The target is a RidA family protein from Gammaproteobacteria.

Target sequence: MQKDIISTDKAPQAIGTYSQAISVMGGTTVYLSGQIPLIPETMEMVEGDISTQIHQVFKNLTAVCEAADGDLNNIVKLNIFLTDLGHFPIVNTIMAQYFAQPYPARAAVGVKELPKAAQVEMDAVFVK

Starting antibody Fv, numbered sequentially along each chain: VH: QVQLQQSGAELSKPGASVKMSCKASGYDFSYLPTHWIKQRPGQGLEWIGYIQPRSGRTEYNQNFKDKATLTADKSSSTAYMELSSLTSEDSAVYYCARLYDLPPYWGQGTTLTVSS VL: DIQLTQSPSSLAVSAGDNVTMSCKSSQSFSGGYDEMNVMAWYQQKPGQSPKLLIYWVSIRESGVPDRFTGSGSGTDFTLTISRVQVEDLAIYYCHQYLGRWTFGGGTKLEIK

Predicted structure:
Amino acid sequence: MQKDIISTDKAPQAIGTYSQAISVMGGTTVYLSGQIPLIPETMEMVEGDISTQIHQVFKNLTAVCEAADGDLNNIVKLNIFLTDLGHFPIVNTIMAQYFAQPYPARAAVGVKELPKAAQVEMDAVFVK
Amino acid sequence: QVQLQQSGAELSKPGASVKMSCKASGYDFSYLPTHWIKQRPGQGLEWIGYIQPRSGRTEYNQNFKDKATLTADKSSSTAYMELSSLTSEDSAVYYCARLYDLPPYWGQGTTLTVSS
Amino acid sequence: DIQLTQSPSSLAVSAGDNVTMSCKSSQSFSGGYDEMNVMAWYQQKPGQSPKLLIYWVSIRESGVPDRFTGSGSGTDFTLTISRVQVEDLAIYYCHQYLGRWTFGGGTKLEIK
Repeated sequence: MQKDIISTDKAPQAIGTYSQAISVMGGTTVYLSGQIPLIPETMEMVEGDISTQIHQVFKNLTAVCEAADGDLNNIVKLNIFLTDLGHFPIVNTIMAQYFAQPYPARAAVGVKELPKAAQVEMDAVFVK
Repeated sequence: QVQLQQSGAELSKPGASVKMSCKASGYDFSYLPTHWIKQRPGQGLEWIGYIQPRSGRTEYNQNFKDKATLTADKSSSTAYMELSSLTSEDSAVYYCARLYDLPPYWGQGTTLTVSS
Repeated sequence: DIQLTQSPSSLAVSAGDNVTMSCKSSQSFSGGYDEMNVMAWYQQKPGQSPKLLIYWVSIRESGVPDRFTGSGSGTDFTLTISRVQVEDLAIYYCHQYLGRWTFGGGTKLEIK
């Protein structure tokens, strides 16, 4: 498996916890279903502010990555869905705690609603 | 509540090694990096590196990659830093810190004195 | 890595003065579709550990007097202290905390 960062000064710089693009050759591609802030043991939404909920999503993604014999840094594309894009800076700060450089390619969008009235959901593409 | 409790002061001789600890409580230690910072007397703050306990991933400031070794024990929620081949330049206060929620939180510091 | 340059390295003022100190980063925290303002300011009094004053550029930590104000964006960040008091005598550090951490060299504030 070969993973390379693609960057160019002819597009806006990637400031924050993402890369302009990532190329991957070979390896096993794993598509991660969306995670909302459910506690795995109870299947209930974690109680707390948006930061607590974002942490729970990353912990859930970590567990799935580990089941695929990797970790969060094997994620090459992360999609972030928020019911309030005002929370995006919080996602960036928390993401920097869970990921090391190079960061994944990424998109974030505002949505009308998420399953179980969640405020945040993320899905991903993982390669090992 | 979040707490980072660091081990006590150390007195060491040149050429020796020392291992200091940072015990965490009140947050998900295994999922988040623990950072280490050095401050020599009368001098500024230097970032040493971090360890992510769950993955074992470490990142080091280039100036410390041959000096410091960061490890963690998830079962005890404790991060460790070992400093090798001690010199007088290593005499400093060493802090651990983490960033779970904003703002960053720091331990109380561990003073290391290296003297012959 | 991002480098942070603080200026001035020291200043001396009278109690009651307003002071301003600067932290300049080697890279912009604005670009693409993100703006990452992960900048903090610490106060360190003699013989004490650093104390967080400001995070997210401009948010005061709990218990910090409103005479401490952080501002800035991009590469240029400022800490302002209005009506300086004797207990404000300290060295002030800026801190970038995205991923790999970086500290400024400090600004020493003294009272004449």

All structures and binding effects here are model predictions, not experimental findings.

## Candidate 1

According to the structural model, heavy-chain P33N/R57A with light-chain L98Y increases binding. Heavy-chain N33 keeps proline's packing on target Q97 and adds hydrogen bonds to the backbone of target A96 and Q97. Heavy-chain A57 gives up arginine's hydrogen bond to target N73, while light-chain Y98 trades packing on target A96 for packing and backbone hydrogen bonds at target G16 and T17. No single mutation can take the credit, and all three enter the parent sequence.

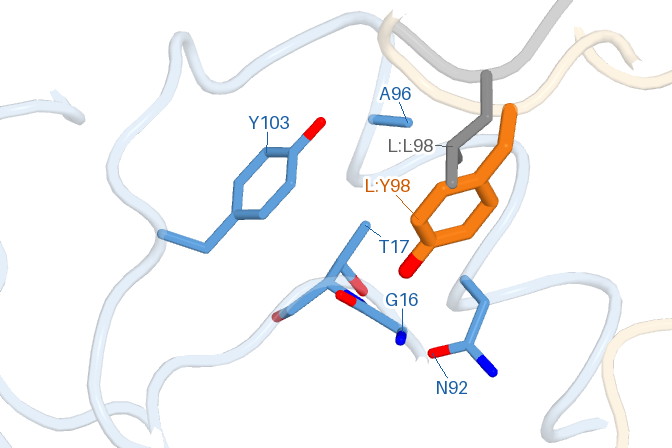
Light-chain L98Y near target G16, T17 and A96, with the old side chain gray, the new one orange and target residues blue. Dashes in these pictures mark polar contacts in a single prediction; the discussion ignores those that don't recur across predictions.

## Candidate 2

Here is the prediction for heavy-chain Y31T: binding is sharply down. The tyrosine, in CDR-H1, lies against target K59, T62 and Y98. Threonine is probably too short to cover that surface, though the model finds no reliable pose to confirm this.

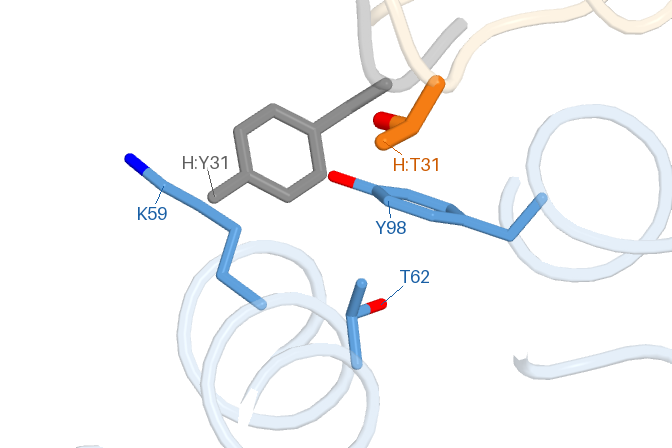
Heavy-chain Y31T with target K59, T62 and Y98.

## Candidate 3

Heavy-chain N33D appears to impair predicted binding severely. Asparagine's amide can donate a hydrogen bond to the backbone of target A96, whereas aspartate would bring a negative charge and no side-chain donor. That mismatch is a plausible cause, but the new pose is uncertain.

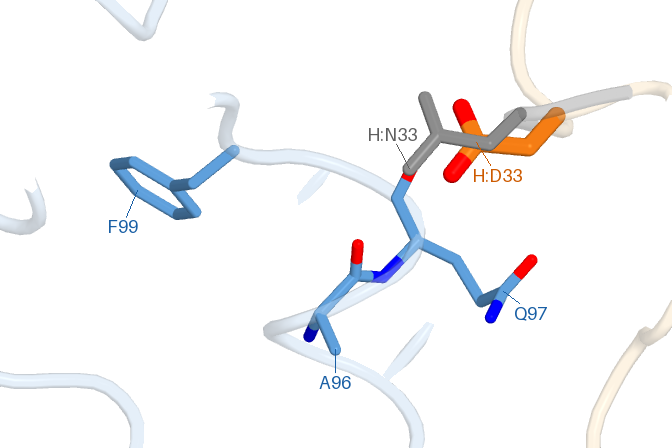
Heavy-chain N33D with target A96, Q97 and F99.

## Candidate 4

With heavy-chain Q52V, the binder is predicted to bind more weakly than the parent sequence. This CDR-H2 glutamine hydrogen-bonds to target N73 and the backbone of target Y98. Valine can make neither bond, and its packing on target A100 seems a poor exchange.

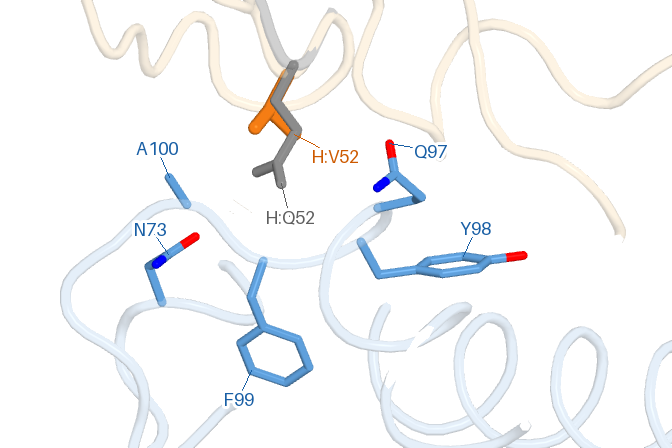
Heavy-chain Q52V with target N73, Y98 and A100.

## Candidate 5

If heavy-chain L32E/R54S and light-chain Y33W are introduced, binding is expected to weaken greatly. In the parent sequence, heavy-chain L32 packs on target H55 and Y98, heavy-chain R54 forms a salt bridge with target E66, and light-chain Y33 rests on target Y18 and F88. Placing a charge against rings, removing a salt bridge or enlarging an aromatic could each hurt, and without a dependable pose the causes remain open.

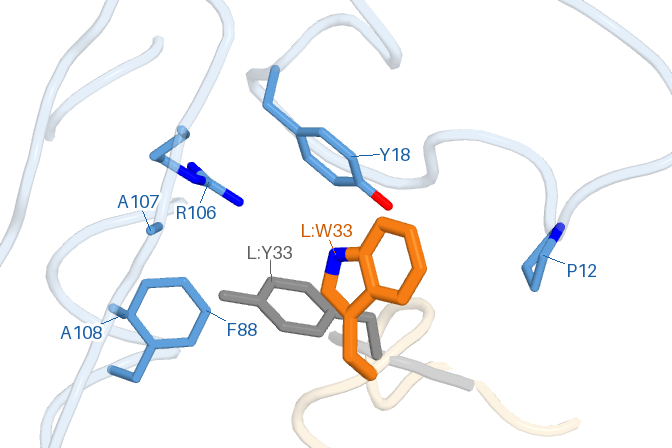
Light-chain Y33W with target Y18, F88 and A108.

## Candidate 6

Taken as a pair, heavy-chain L99Y/Y100K appears to disfavor binding in the model. In CDR-H3, the new tyrosine touches target T93 and Q97 just as leucine does. The lysine makes no lasting contact, losing the old ring's packing and the backbone hydrogen bond at target H55. Heavy-chain R54 also switches its salt bridge from target E66 to D71, so the cost may be spread across the interface.

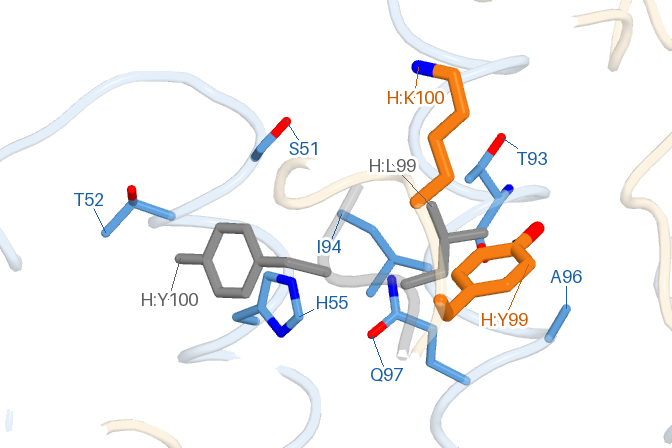
Heavy-chain L99Y/Y100K with target H55, T93 and Q97.

## Candidate 7

According to the model, heavy-chain Y31N greatly decreases binding. Asparagine still reaches target Y98 but loses K59 and T62, and neighboring heavy-chain L32 leaves target H55. Together with Y31T, this suggests that a small polar side chain cannot replace the broad ring.

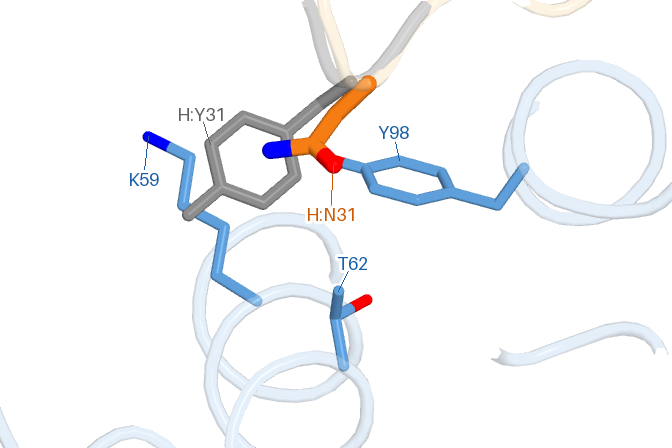
Heavy-chain Y31N with target K59, T62 and Y98.

## Candidate 8

The call for heavy-chain L99V is that predicted binding is up. Valine keeps the contact with target Q97 and drops the one with T93, while light-chain Y98 gains packing on target Y103. The smaller side chain may let the loops settle better, although the contacts alone do not establish why. L99V joins the parent sequence.

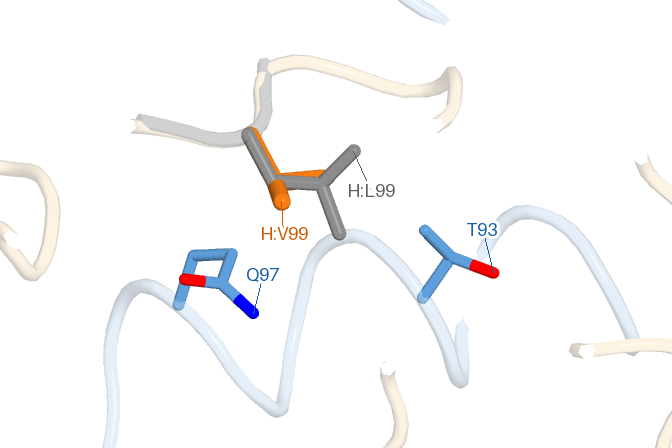
Heavy-chain L99V with target T93 and Q97.

## Candidate 9

Heavy-chain D28I appears to impair modelled binding. Isoleucine packs on target H55 and K59 but forfeits aspartate's salt bridge to K59, and heavy-chain R54 again leaves target E66 for D71. Charge pairing seems more valuable here than added nonpolar contact.

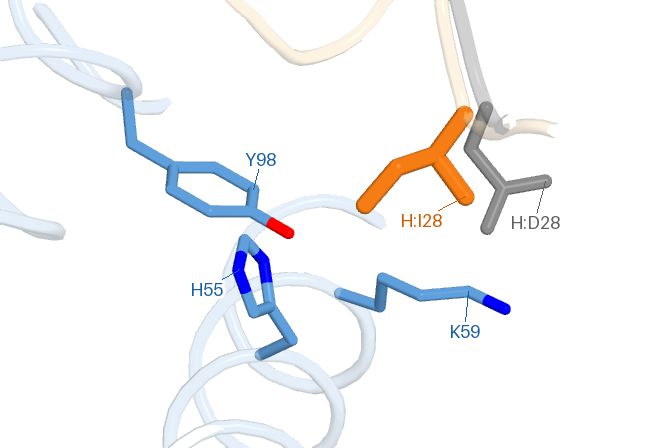
Heavy-chain D28I with target H55 and K59.

## Candidate 10

Carrying heavy-chain S55T/V99F, the binder is predicted to bind far more weakly than the parent sequence. Threonine stays against target D71 but loses serine's hydrogen bond to N73. Phenylalanine regains target T93, while heavy-chain L32 and R54 lose target H55 and E66, respectively. The ring may be displacing its neighbors, but its effect cannot be separated from that of S55T.

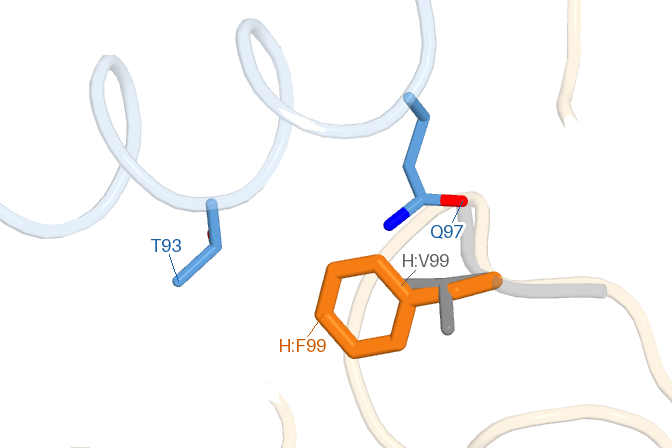
Heavy-chain V99F with target T93 and Q97.

## Candidate 11

If heavy-chain Y100T and light-chain D34E are introduced, binding is expected to weaken. Threonine retains the backbone hydrogen bond to target H55 but loses tyrosine's packing there and its hydrogen bond to target T52. The longer glutamate keeps target F88 and N92, adding packing on Y18 and a salt bridge with R106. These gains may be outweighed by the missing ring or by another departure of heavy-chain R54 from target E66.

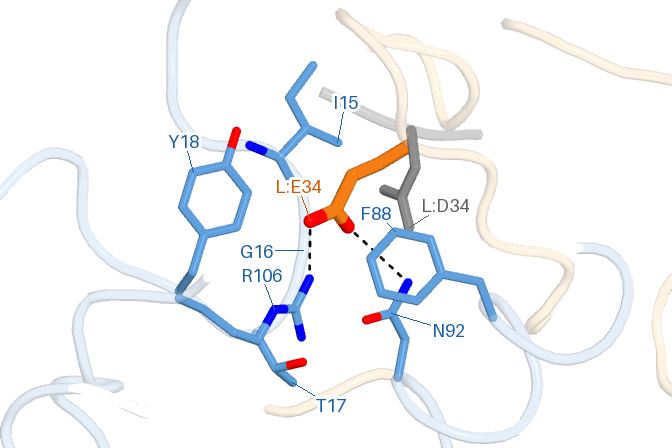
Light-chain D34E with target Y18, F88, N92 and R106.

## Candidate 12

Taken together, heavy-chain L32I/D101V and light-chain Y98I appear to disfavor predicted binding strongly. Heavy-chain I32 shifts from target H55 to Q97. Heavy-chain V101 removes a negative charge near target D49, but also a hydrogen bond to target S51 and packing on I94. Light-chain I98 touches only target T17, without tyrosine's hydrogen bonds. Any of these losses could contribute.

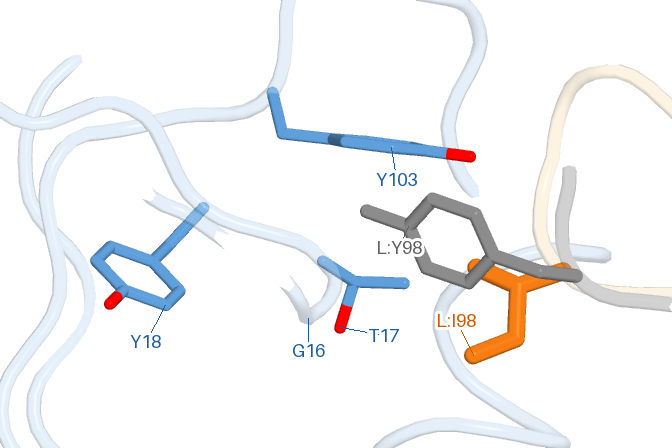
Light-chain Y98I with target G16, T17 and Y103.

## Candidate 13

According to the model, heavy-chain N33P/V99P decreases binding by a wide margin. Both prolines pack on target Q97, but the hydrogen bonds from heavy-chain position 33 disappear, as do those from heavy-chain H35 to target Q97 and heavy-chain Q52 to target N73. Proline lacks a backbone NH and restricts loop shape, so either mutation could disturb this network.

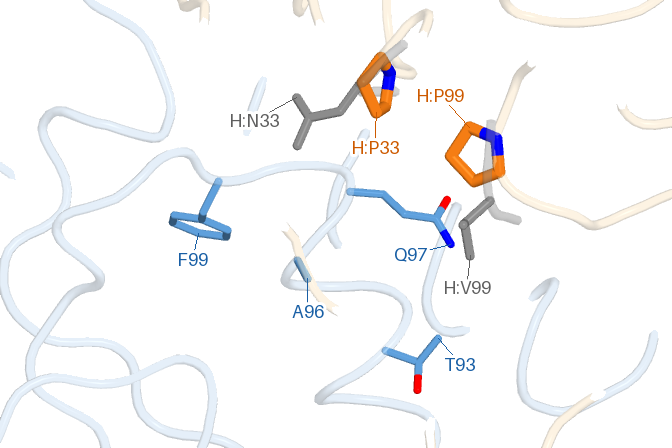
Heavy-chain N33P/V99P with target A96, Q97 and F99.

## Candidate 14

For light-chain M36V/Y98L, predicted binding is up. In CDR-L1, valine keeps target I15 but releases G16 and N92. In CDR-L3, the restored leucine gives up tyrosine's hydrogen bonds and target Y103, packing on target G16, T17 and A96. The contacts do not readily explain the gain, though the two smaller side chains may fit better together. Both mutations are kept.

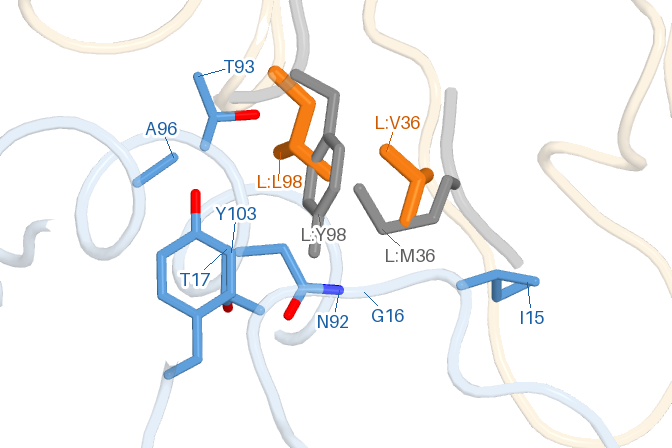
Light-chain M36V/Y98L with target I15, G16, T17 and A96.

## What the target favors

Candidate 14 is the best overall, with a confidently modelled interface and far stronger predicted binding than the start. It carries heavy-chain P33N/R57A/L99V and light-chain M36V.

Final sequence: VH: QVQLQQSGAELSKPGASVKMSCKASGYDFSYLNTHWIKQRPGQGLEWIGYIQPRSGATEYNQNFKDKATLTADKSSSTAYMELSSLTSEDSAVYYCARVYDLPPYWGQGTTLTVSS VL: DIQLTQSPSSLAVSAGDNVTMSCKSSQSFSGGYDEVNVMAWYQQKPGQSPKLLIYWVSIRESGVPDRFTGSGSGTDFTLTISRVQVEDLAIYYCHQYLGRWTFGGGTKLEIK

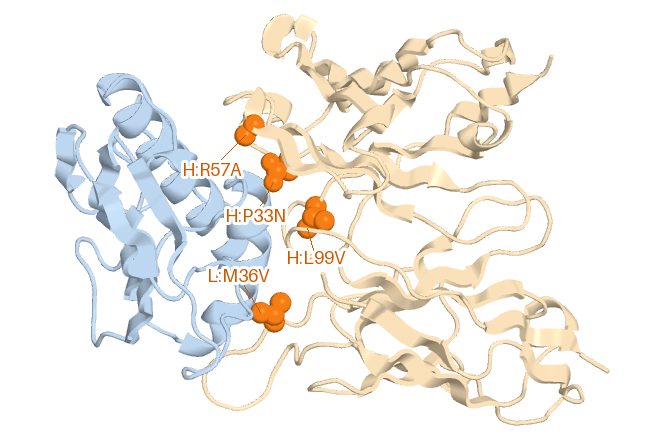
The final complex, with the target pale blue, the binder pale orange and side chains that differ from the start as orange spheres.

The predictions favor a large ring at heavy-chain 31, across target K59, T62 and Y98, and neutral hydrogen-bonding amides at heavy-chain 33 and 52, facing target A96 to Y98 and N73. They also favor an acid at heavy-chain 28 opposite target K59 and compact valine at heavy-chain 99 against target Q97.

Support is less direct, coming from combined mutations, for keeping heavy-chain L32 and Y100 on target H55, heavy-chain R54 paired with target E66, and heavy-chain S55 and D101 bonded to target N73 and S51. The same holds for modest aliphatic side chains at light-chain 36 and 98, beside target I15 to T17.

The predictions argue against small polar residues at heavy-chain 31, aspartate at heavy-chain 33, and trading the polar contacts of heavy-chain 28 or 52 for nonpolar packing. Rings or proline at heavy-chain 99 also warrant caution, although each is tested only alongside another mutation.